Scientist: The target is a thioredoxin-like protein from Acroporidae, with the sequence MAKGEIQSVKAFNDLLESSGEKLVVIDFYAEWCGPCRSVAPKLERMASEFPDVVFGKVNIENAKEVATIFTISSIPHFKLFKNKKEVSDIMGSNEANLKELIIAWKDVNVRTERPSLQRQTKLKD

The starting design is a 65-residue minibinder: QISIEEFLKEKGEPFMEYYRYVKRQGGSEELLQEMLDSFADYARDFFNEEQVEEIMSRIRKRLNN

The two are predicted to dock like this:
């Protein structure tokens, strides 16, 4: 399995838990997706450029439960999380637009409050 | 090397499942066609043009049930 690959709901939740206050960027992809393959080396460079950002990926055919929970119906699809909350997303393979979102969110203070006050991202097992 | 039958089972069936899911979620005809084209291009990594046409013919048939 490739580095950063998320294969289950548990692995997804564990990644969000272990990431603390860091921005988490999740790449939803499939092997047959040409644009997904084209953006992959650019994501590798972004991971090096932003060592304070956590990068993970979900193969929508292998981790179907995760993809279905997030209603992924177009790929590549990137979802950004901070303090276990989804803060943004973007569809498509435009590296520059994704980088702008990362820059916009990586240092933003997103407070974790009681669930009744704010939406929490925790996938049911 | 992978056979056409094995490719359809290992790669084709998961693709068709996702295709049907996207269609149920209201995916446009343009998006659905782009997915088919992408899968055909992916198949070209493994097979010649005649074989890819056979694979895609079988996929389209199963998707139009």
């Amino acid at each position: 399995m490739a580095k950063g690959e998320i294969q289950s709901v548990k692995a997804f939740n564990d990644l969000l838990e272990s990431s603390g206050e860091k921005l988490v960027v999740i790449d939803f992809y499939a092997e047959w997706c040409g644009p997904c393959r084209s953006v992959a080396p650019k994501l590798e460079r972004m991971a090096s450029e932003f060592p304070d950002v956590v990068f993970g990926k979900v193969n929508i055919e292998n981790a179907k439960e995760v993809a279905t929970i997030f209603t992924i119906s177009s790929i590549p699809h990137f979802k950004l999380f901070k303090n276990k909350k989804e803060v943004s997303d973007i569809m498509g393979s435009n590296e520059a637009n994704l980088k702008e979102l990362i820059i916009a969110w990586k240092d933003v203070n997103v407070r974790t409050e009681r669930p009744s006050l704010q939406r929490q991202t925790k996938l049911k097992d | 090397q992978i056979s056409i039958e094995e490719f359809l089972k290992e790669k084709g069936e998961p693709f068709m499942e996702y295709y049907r899911y996207v269609k149920r979620q209201g995916g446009s005809e343009e998006l659905l066609q782009e997915m088919l084209d992408s899968f055909a291009d992916y198949a070209r990594d493994f097979f010649n043009e005649e074989q890819v046409e056979e694979i895609m013919s079988r996929i389209r048939k199963r998707l139009n049930n």

How does it sit?

Colleague: Two binder helices meet a mostly loop-built surface. The binder's Phe15, Tyr18, Met35, Ser38, Phe39 and Tyr42 surround target Trp32, while its Tyr18, Tyr21, Val22 and Gln25 lie against target Ser73. Binder Lys11 forms a salt bridge with target Glu31, and binder Glu17 with target Lys64. All structures and binding effects here are model predictions, untested by experiment.

Scientist: What does Gln1Asn do? Binder Gln1 sits in a loop with no lasting target contact.

Colleague: It underperforms in silico, so the start remains the baseline. Asn1 makes no steady contact either. Elsewhere, binder Glu17 stops packing against target Lys64, but the contacts don't explain how that follows.

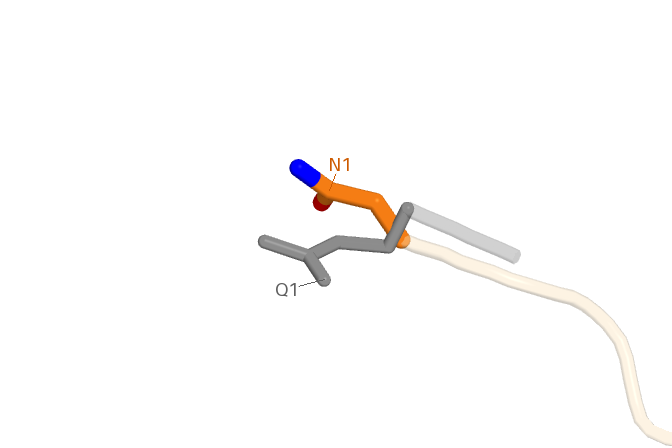
Gln1Asn, with the old side chain gray and the new one orange; target residues, blue in these close-ups, are too distant to appear. In every panel, a dashed line is a polar contact in that particular model; the text counts only contacts that most of the models share.

Scientist: And Ser38Asp/Asp45Glu, in the binder's second helix? Ser38 rests against target Trp32, and Asp45 has no regular partner.

Colleague: The pair is computed to be favorable and becomes the baseline. Asp38 still lies against Trp32, and Glu45 forms a salt bridge with target Arg37. Glutamate's extra methylene plausibly supplies the reach, though the swaps come together and neither can take sole credit.

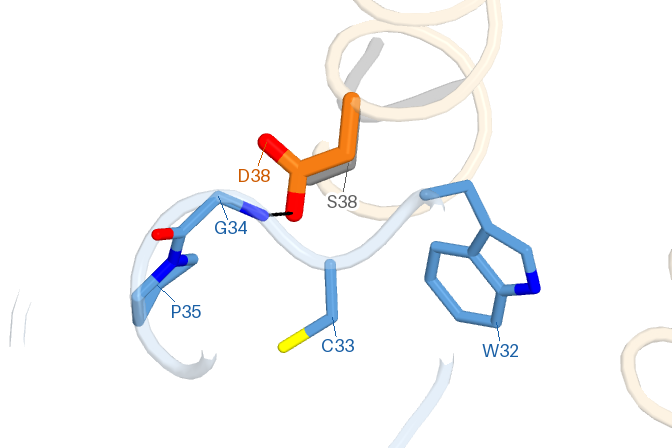
Ser38Asp beside target Trp32, Cys33, Gly34 and Pro35.

Scientist: What about Leu31Lys/Asp38Ser? Binder Leu31, in the second helix, only grazes target Ser73, and Asp38 touches target Trp32.

Colleague: The variant is about level by the score, so the baseline stands. Lys31 hydrogen-bonds to target Ser74, and Ser38 packs against Trp32. Position 38 may accept either small polar residue, or the two swaps may offset each other.

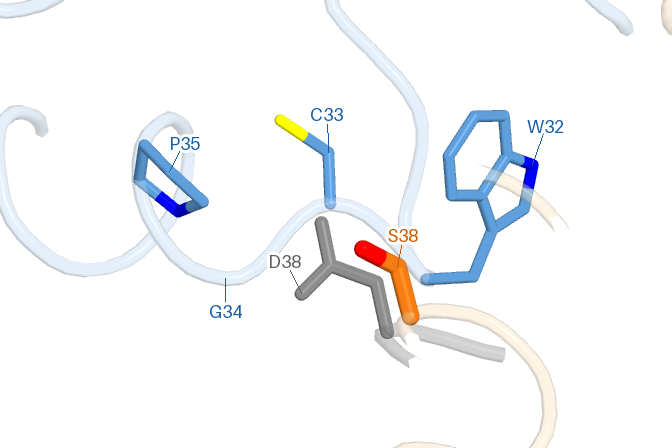
Asp38Ser beside target Trp32, Cys33, Gly34 and Pro35.

Scientist: Glu45Lys reverses the charge of the binder residue paired with target Arg37. How does that fare?

Colleague: It is far inferior by the score, and no reliable binding pose emerges. Lysine would put a positive charge near arginine, probably turning attraction into repulsion.

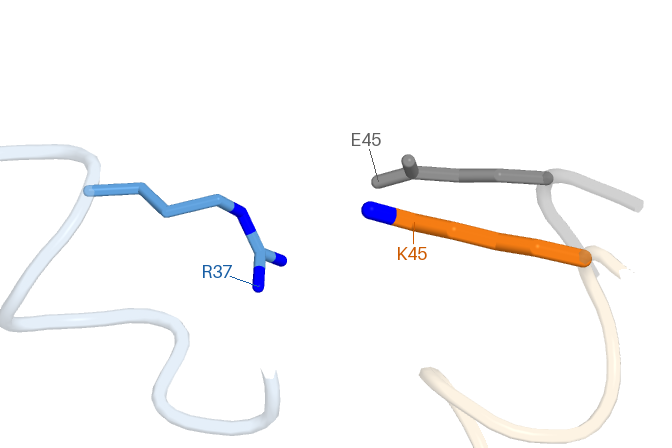
Glu45Lys with target Arg37.

Scientist: In the binder's first helix, Val22 packs against target Ser73. What happens with Val22Thr?

Colleague: That is computed to be strongly unfavorable, with the binder's placement left uncertain. Threonine has nearly valine's shape but trades a methyl for a hydroxyl. The position likely needs a nonpolar surface, even though it faces a serine.

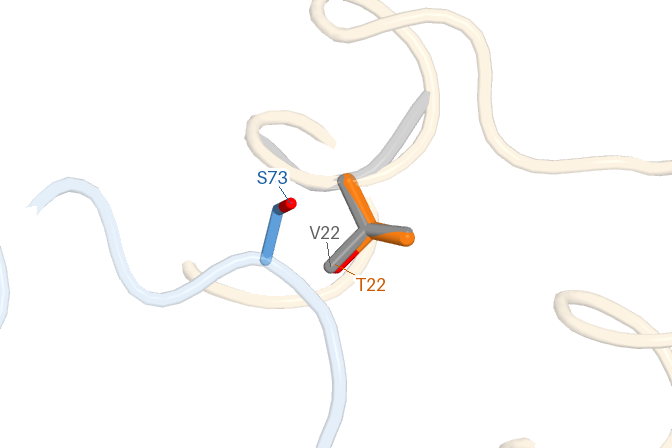
Val22Thr, overlaid on the earlier design's pose, with target Ser73.

Scientist: And Phe39Ile? Phe39 is one of the second-helix binder residues around target Trp32.

Colleague: The variant underperforms badly in silico. Ile39 still touches Trp32, so contact alone is not enough. A broad aromatic ring presumably fits the tryptophan and neighboring binder side chains better than a smaller, branched group.

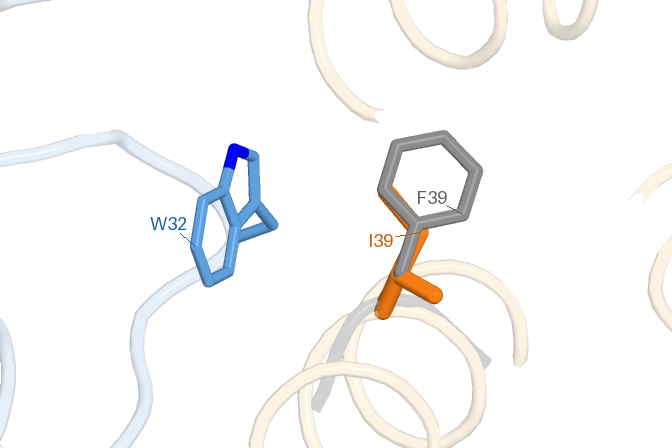
Phe39Ile with target Trp32.

Scientist: Binder Glu17, in the first helix, both packs against target Lys64 and forms a salt bridge with it. What does Glu17Arg do?

Colleague: By the score, it is inferior. Arg17 sits close to Lys64, so like charges replace the salt bridge, which probably accounts for the decline.

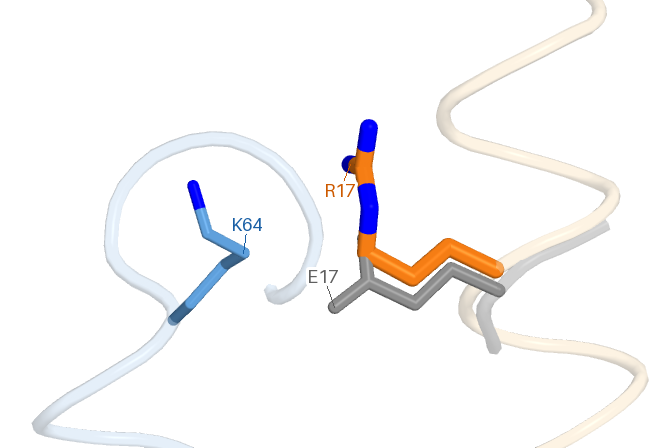
Glu17Arg with target Lys64.

Scientist: How about Ser3Thr/Lys9Arg? Neither binder residue, Ser3 in a loop or Lys9 in the first helix, has a steady hold on the target.

Colleague: Together they are computed to be unfavorable. The new residues also lack steady target contacts, so the interface offers no explanation.

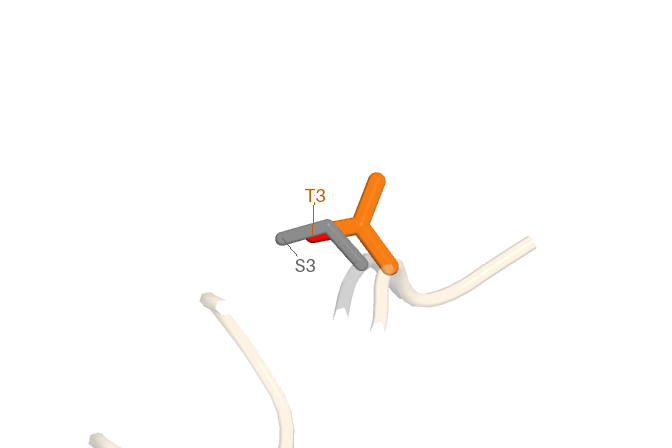
Ser3Thr, with no target residue near enough to show.

Scientist: Glu17Met puts a neutral side chain where the binder pairs with target Lys64. What follows?

Colleague: It underperforms by a wide margin in silico and yields no dependable pose. Methionine cannot form the salt bridge, and both replacements suggest an acid belongs here. Charge alone doesn't explain why methionine fares worse than arginine; perhaps this spot also prefers a polar group.

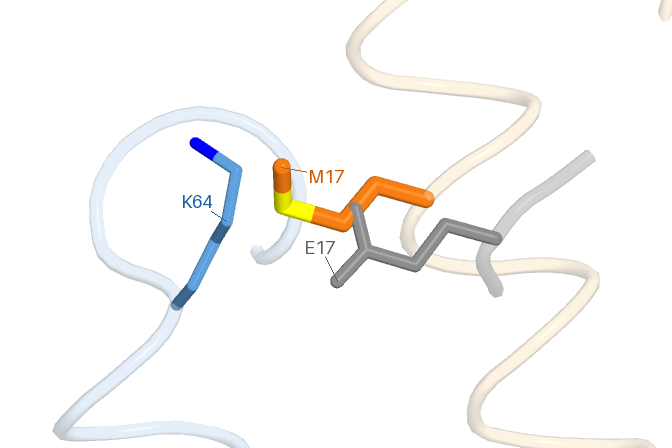
Glu17Met with target Lys64.

Scientist: Take Pro14Gln/Tyr18Phe, in the binder's first helix. Pro14 lies against target Glu61. Tyr18 packs against target Trp32, Ile60 and Ser73 and hydrogen-bonds to the backbone of Ile72 and Ser74.

Colleague: This variant is far inferior by the score, without a trustworthy pose. Phenylalanine lacks the hydroxyl for those hydrogen bonds, and glutamine replaces proline's compact ring with a flexible chain. Either change could be responsible.

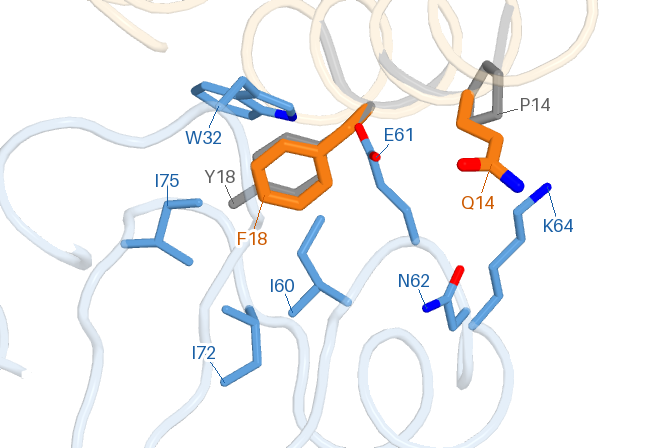
Pro14Gln/Tyr18Phe, overlaid on the earlier design's pose, with target residues including Trp32, Ile60, Glu61 and Ile72.

Scientist: What about Tyr21Phe, along the same helix? Binder Tyr21 packs against target Ser73.

Colleague: It outperforms the baseline in silico and takes its place. Phe21 keeps Ser73 and adds packing against target Thr71. The tyrosine hydroxyl had no hydrogen bond to the target, so removing it may let the ring settle closer without burying an unpaired polar group.

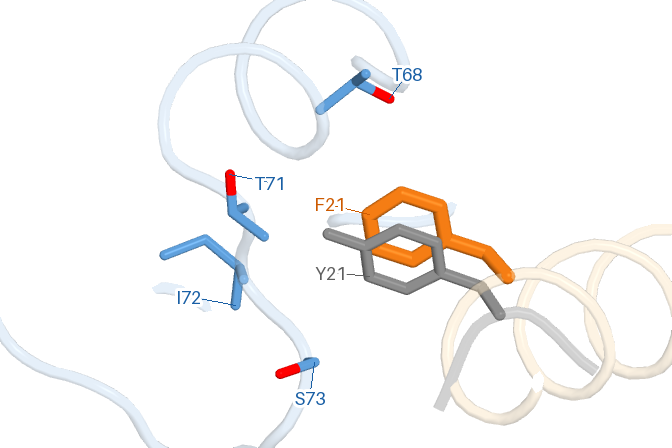
Tyr21Phe with target Thr68, Thr71, Ile72 and Ser73.

Scientist: One helical turn along, binder Gln25 now touches target Thr71 and Ser73. How does Gln25Tyr fare?

Colleague: The swap is computed to be highly unfavorable, and the binder has no clear docking position. A bulky, rigid ring may not fit where the slimmer glutamine lies against the loop.

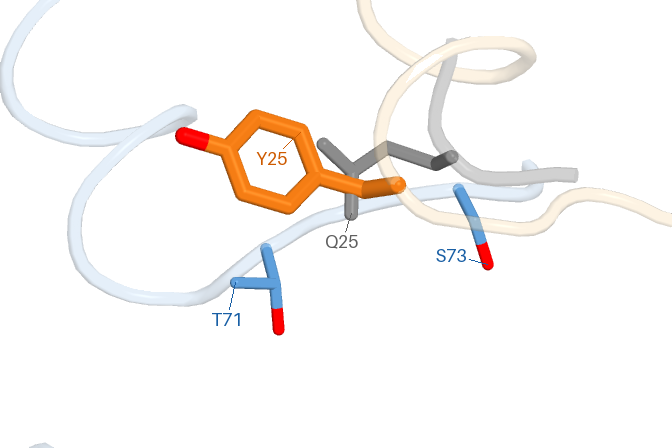
Gln25Tyr with target Thr71 and Ser73.

Scientist: And Asp38Val, where the binder's second helix meets target Trp32?

Colleague: In silico it underperforms severely, with no convincing pose. Serine and aspartate both work in the modelled complex, so a small polar residue seems to suit the spot. Valine branches next to the backbone, which could crowd the tryptophan or strain the helix.

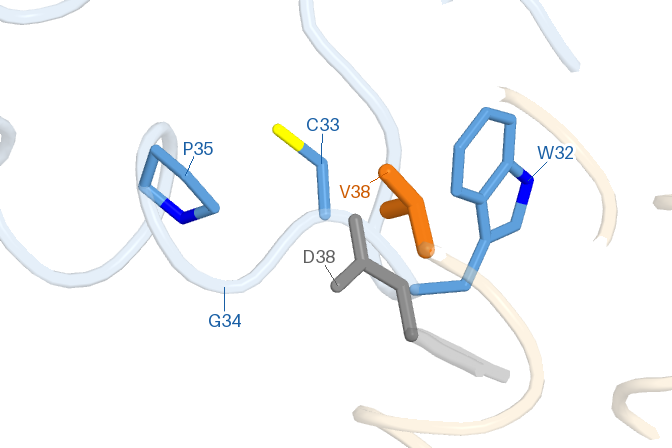
Asp38Val beside target Trp32, Cys33, Gly34 and Pro35.

Scientist: Consider Tyr18Phe/Tyr42Arg. Binder Tyr18 bonds to the target backbone at Ile72 and Ser74, besides its packing. Binder Tyr42, in the second helix, packs against target Glu31 and Trp32 and hydrogen-bonds to that glutamate.

Colleague: The combination is much inferior by the score, and its placement is unresolved. Arginine could in principle pair with the glutamate, but the variant gives up both a ring beside Trp32 and the Tyr18 hydroxyl. Their separate costs are unknown.

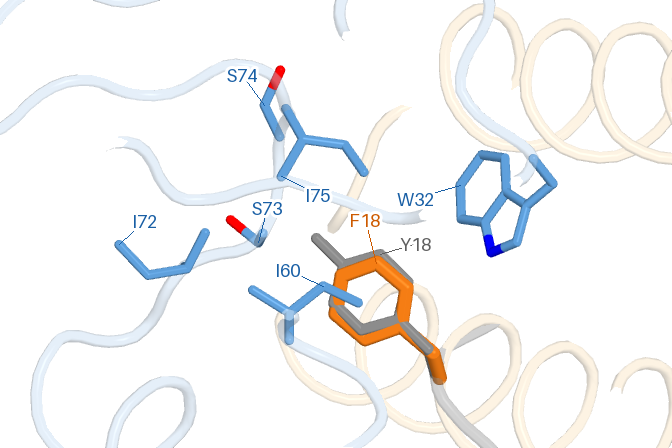
Tyr18Phe, overlaid on the earlier design's pose, with target residues including Trp32, Ile60, Ile72 and Ser74.

Scientist: What does Leu31Tyr do? Binder Leu31 just brushes target Ser73.

Colleague: It is superior by the score and becomes the baseline. Tyr31 packs against target Ser74 and hydrogen-bonds to the backbone of target Ile75. Lysine also reached Ser74, in a paired swap that gave no net gain, so the benefit likely comes from combining ring packing with a backbone hydrogen bond.

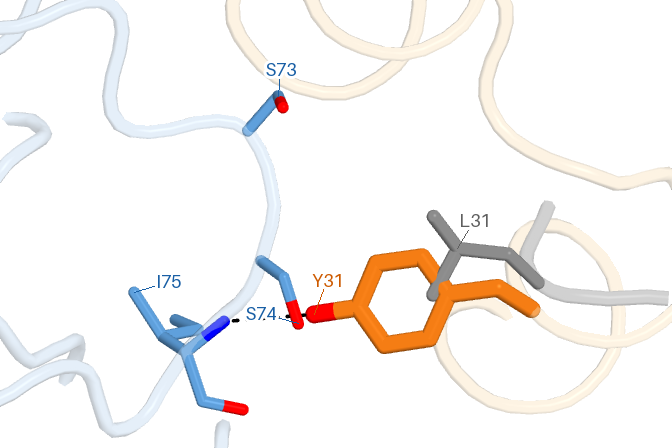
Leu31Tyr with target Ser73, Ser74 and Ile75.

Scientist: And Tyr18Glu/Gln25Arg? Binder Tyr18 now packs against target Trp32, Ile60, Ile72 and Ser73, keeping its backbone hydrogen bonds, while binder Gln25 touches target Thr71 and Ser73.

Colleague: That is computed to be very unfavorable, with no credible pose. Glutamate would put a charge among largely nonpolar side chains, and arginine adds length and charge beside an uncharged stretch of loop. Both are plausible causes.

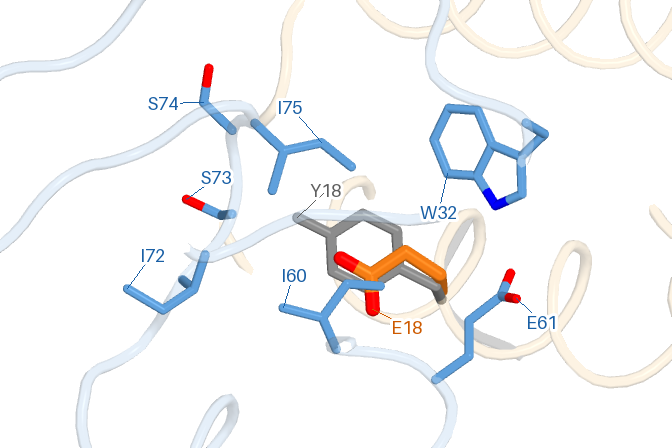
Tyr18Glu, overlaid on the earlier design's pose, with target residues including Trp32, Ile60, Ile72 and Ser73.

Scientist: Which design is best overall?

Colleague: The one carrying Tyr21Phe/Leu31Tyr/Ser38Asp/Asp45Glu. It far outperforms the start in silico, and its interface is predicted with confidence. Its sequence is QISIEEFLKEKGEPFMEYYRFVKRQGGSEEYLQEMLDDFADYAREFFNEEQVEEIMSRIRKRLNN

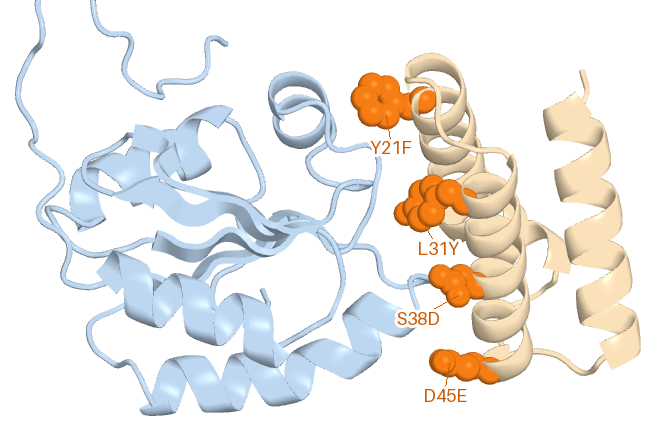
The whole final complex, with the target pale blue, the binder pale orange and side chains that differ from the start as orange spheres.

Scientist: So what does this target want from a binder?

Colleague: The predictions favor enclosing target Trp32 with the binder's Phe15, Tyr18, Met35, Phe39 and Tyr42, plus a small polar residue at 38. Tyr18 links that cluster to the neighboring target loop, and every variant replacing it fares far worse, although it is never swapped alone.

Along the target loop from Thr71 to Ile75, they favor nonpolar packing from binder Phe21 and Val22, a slim glutamine at 25, and tyrosines at 18 and 31 that hydrogen-bond to the backbone. Around these contacts they favor complementary charges: binder Glu17 facing target Lys64, and binder Glu45 facing target Arg37. Binder Lys11 also pairs with target Glu31 in the model, though no variant tests it.

In the binder, the predictions argue against positive charge at 17 or 45, methionine at 17, a hydroxyl at 21 or 22, a bulky ring at 25, valine at 38 and isoleucine in place of the ring at 39.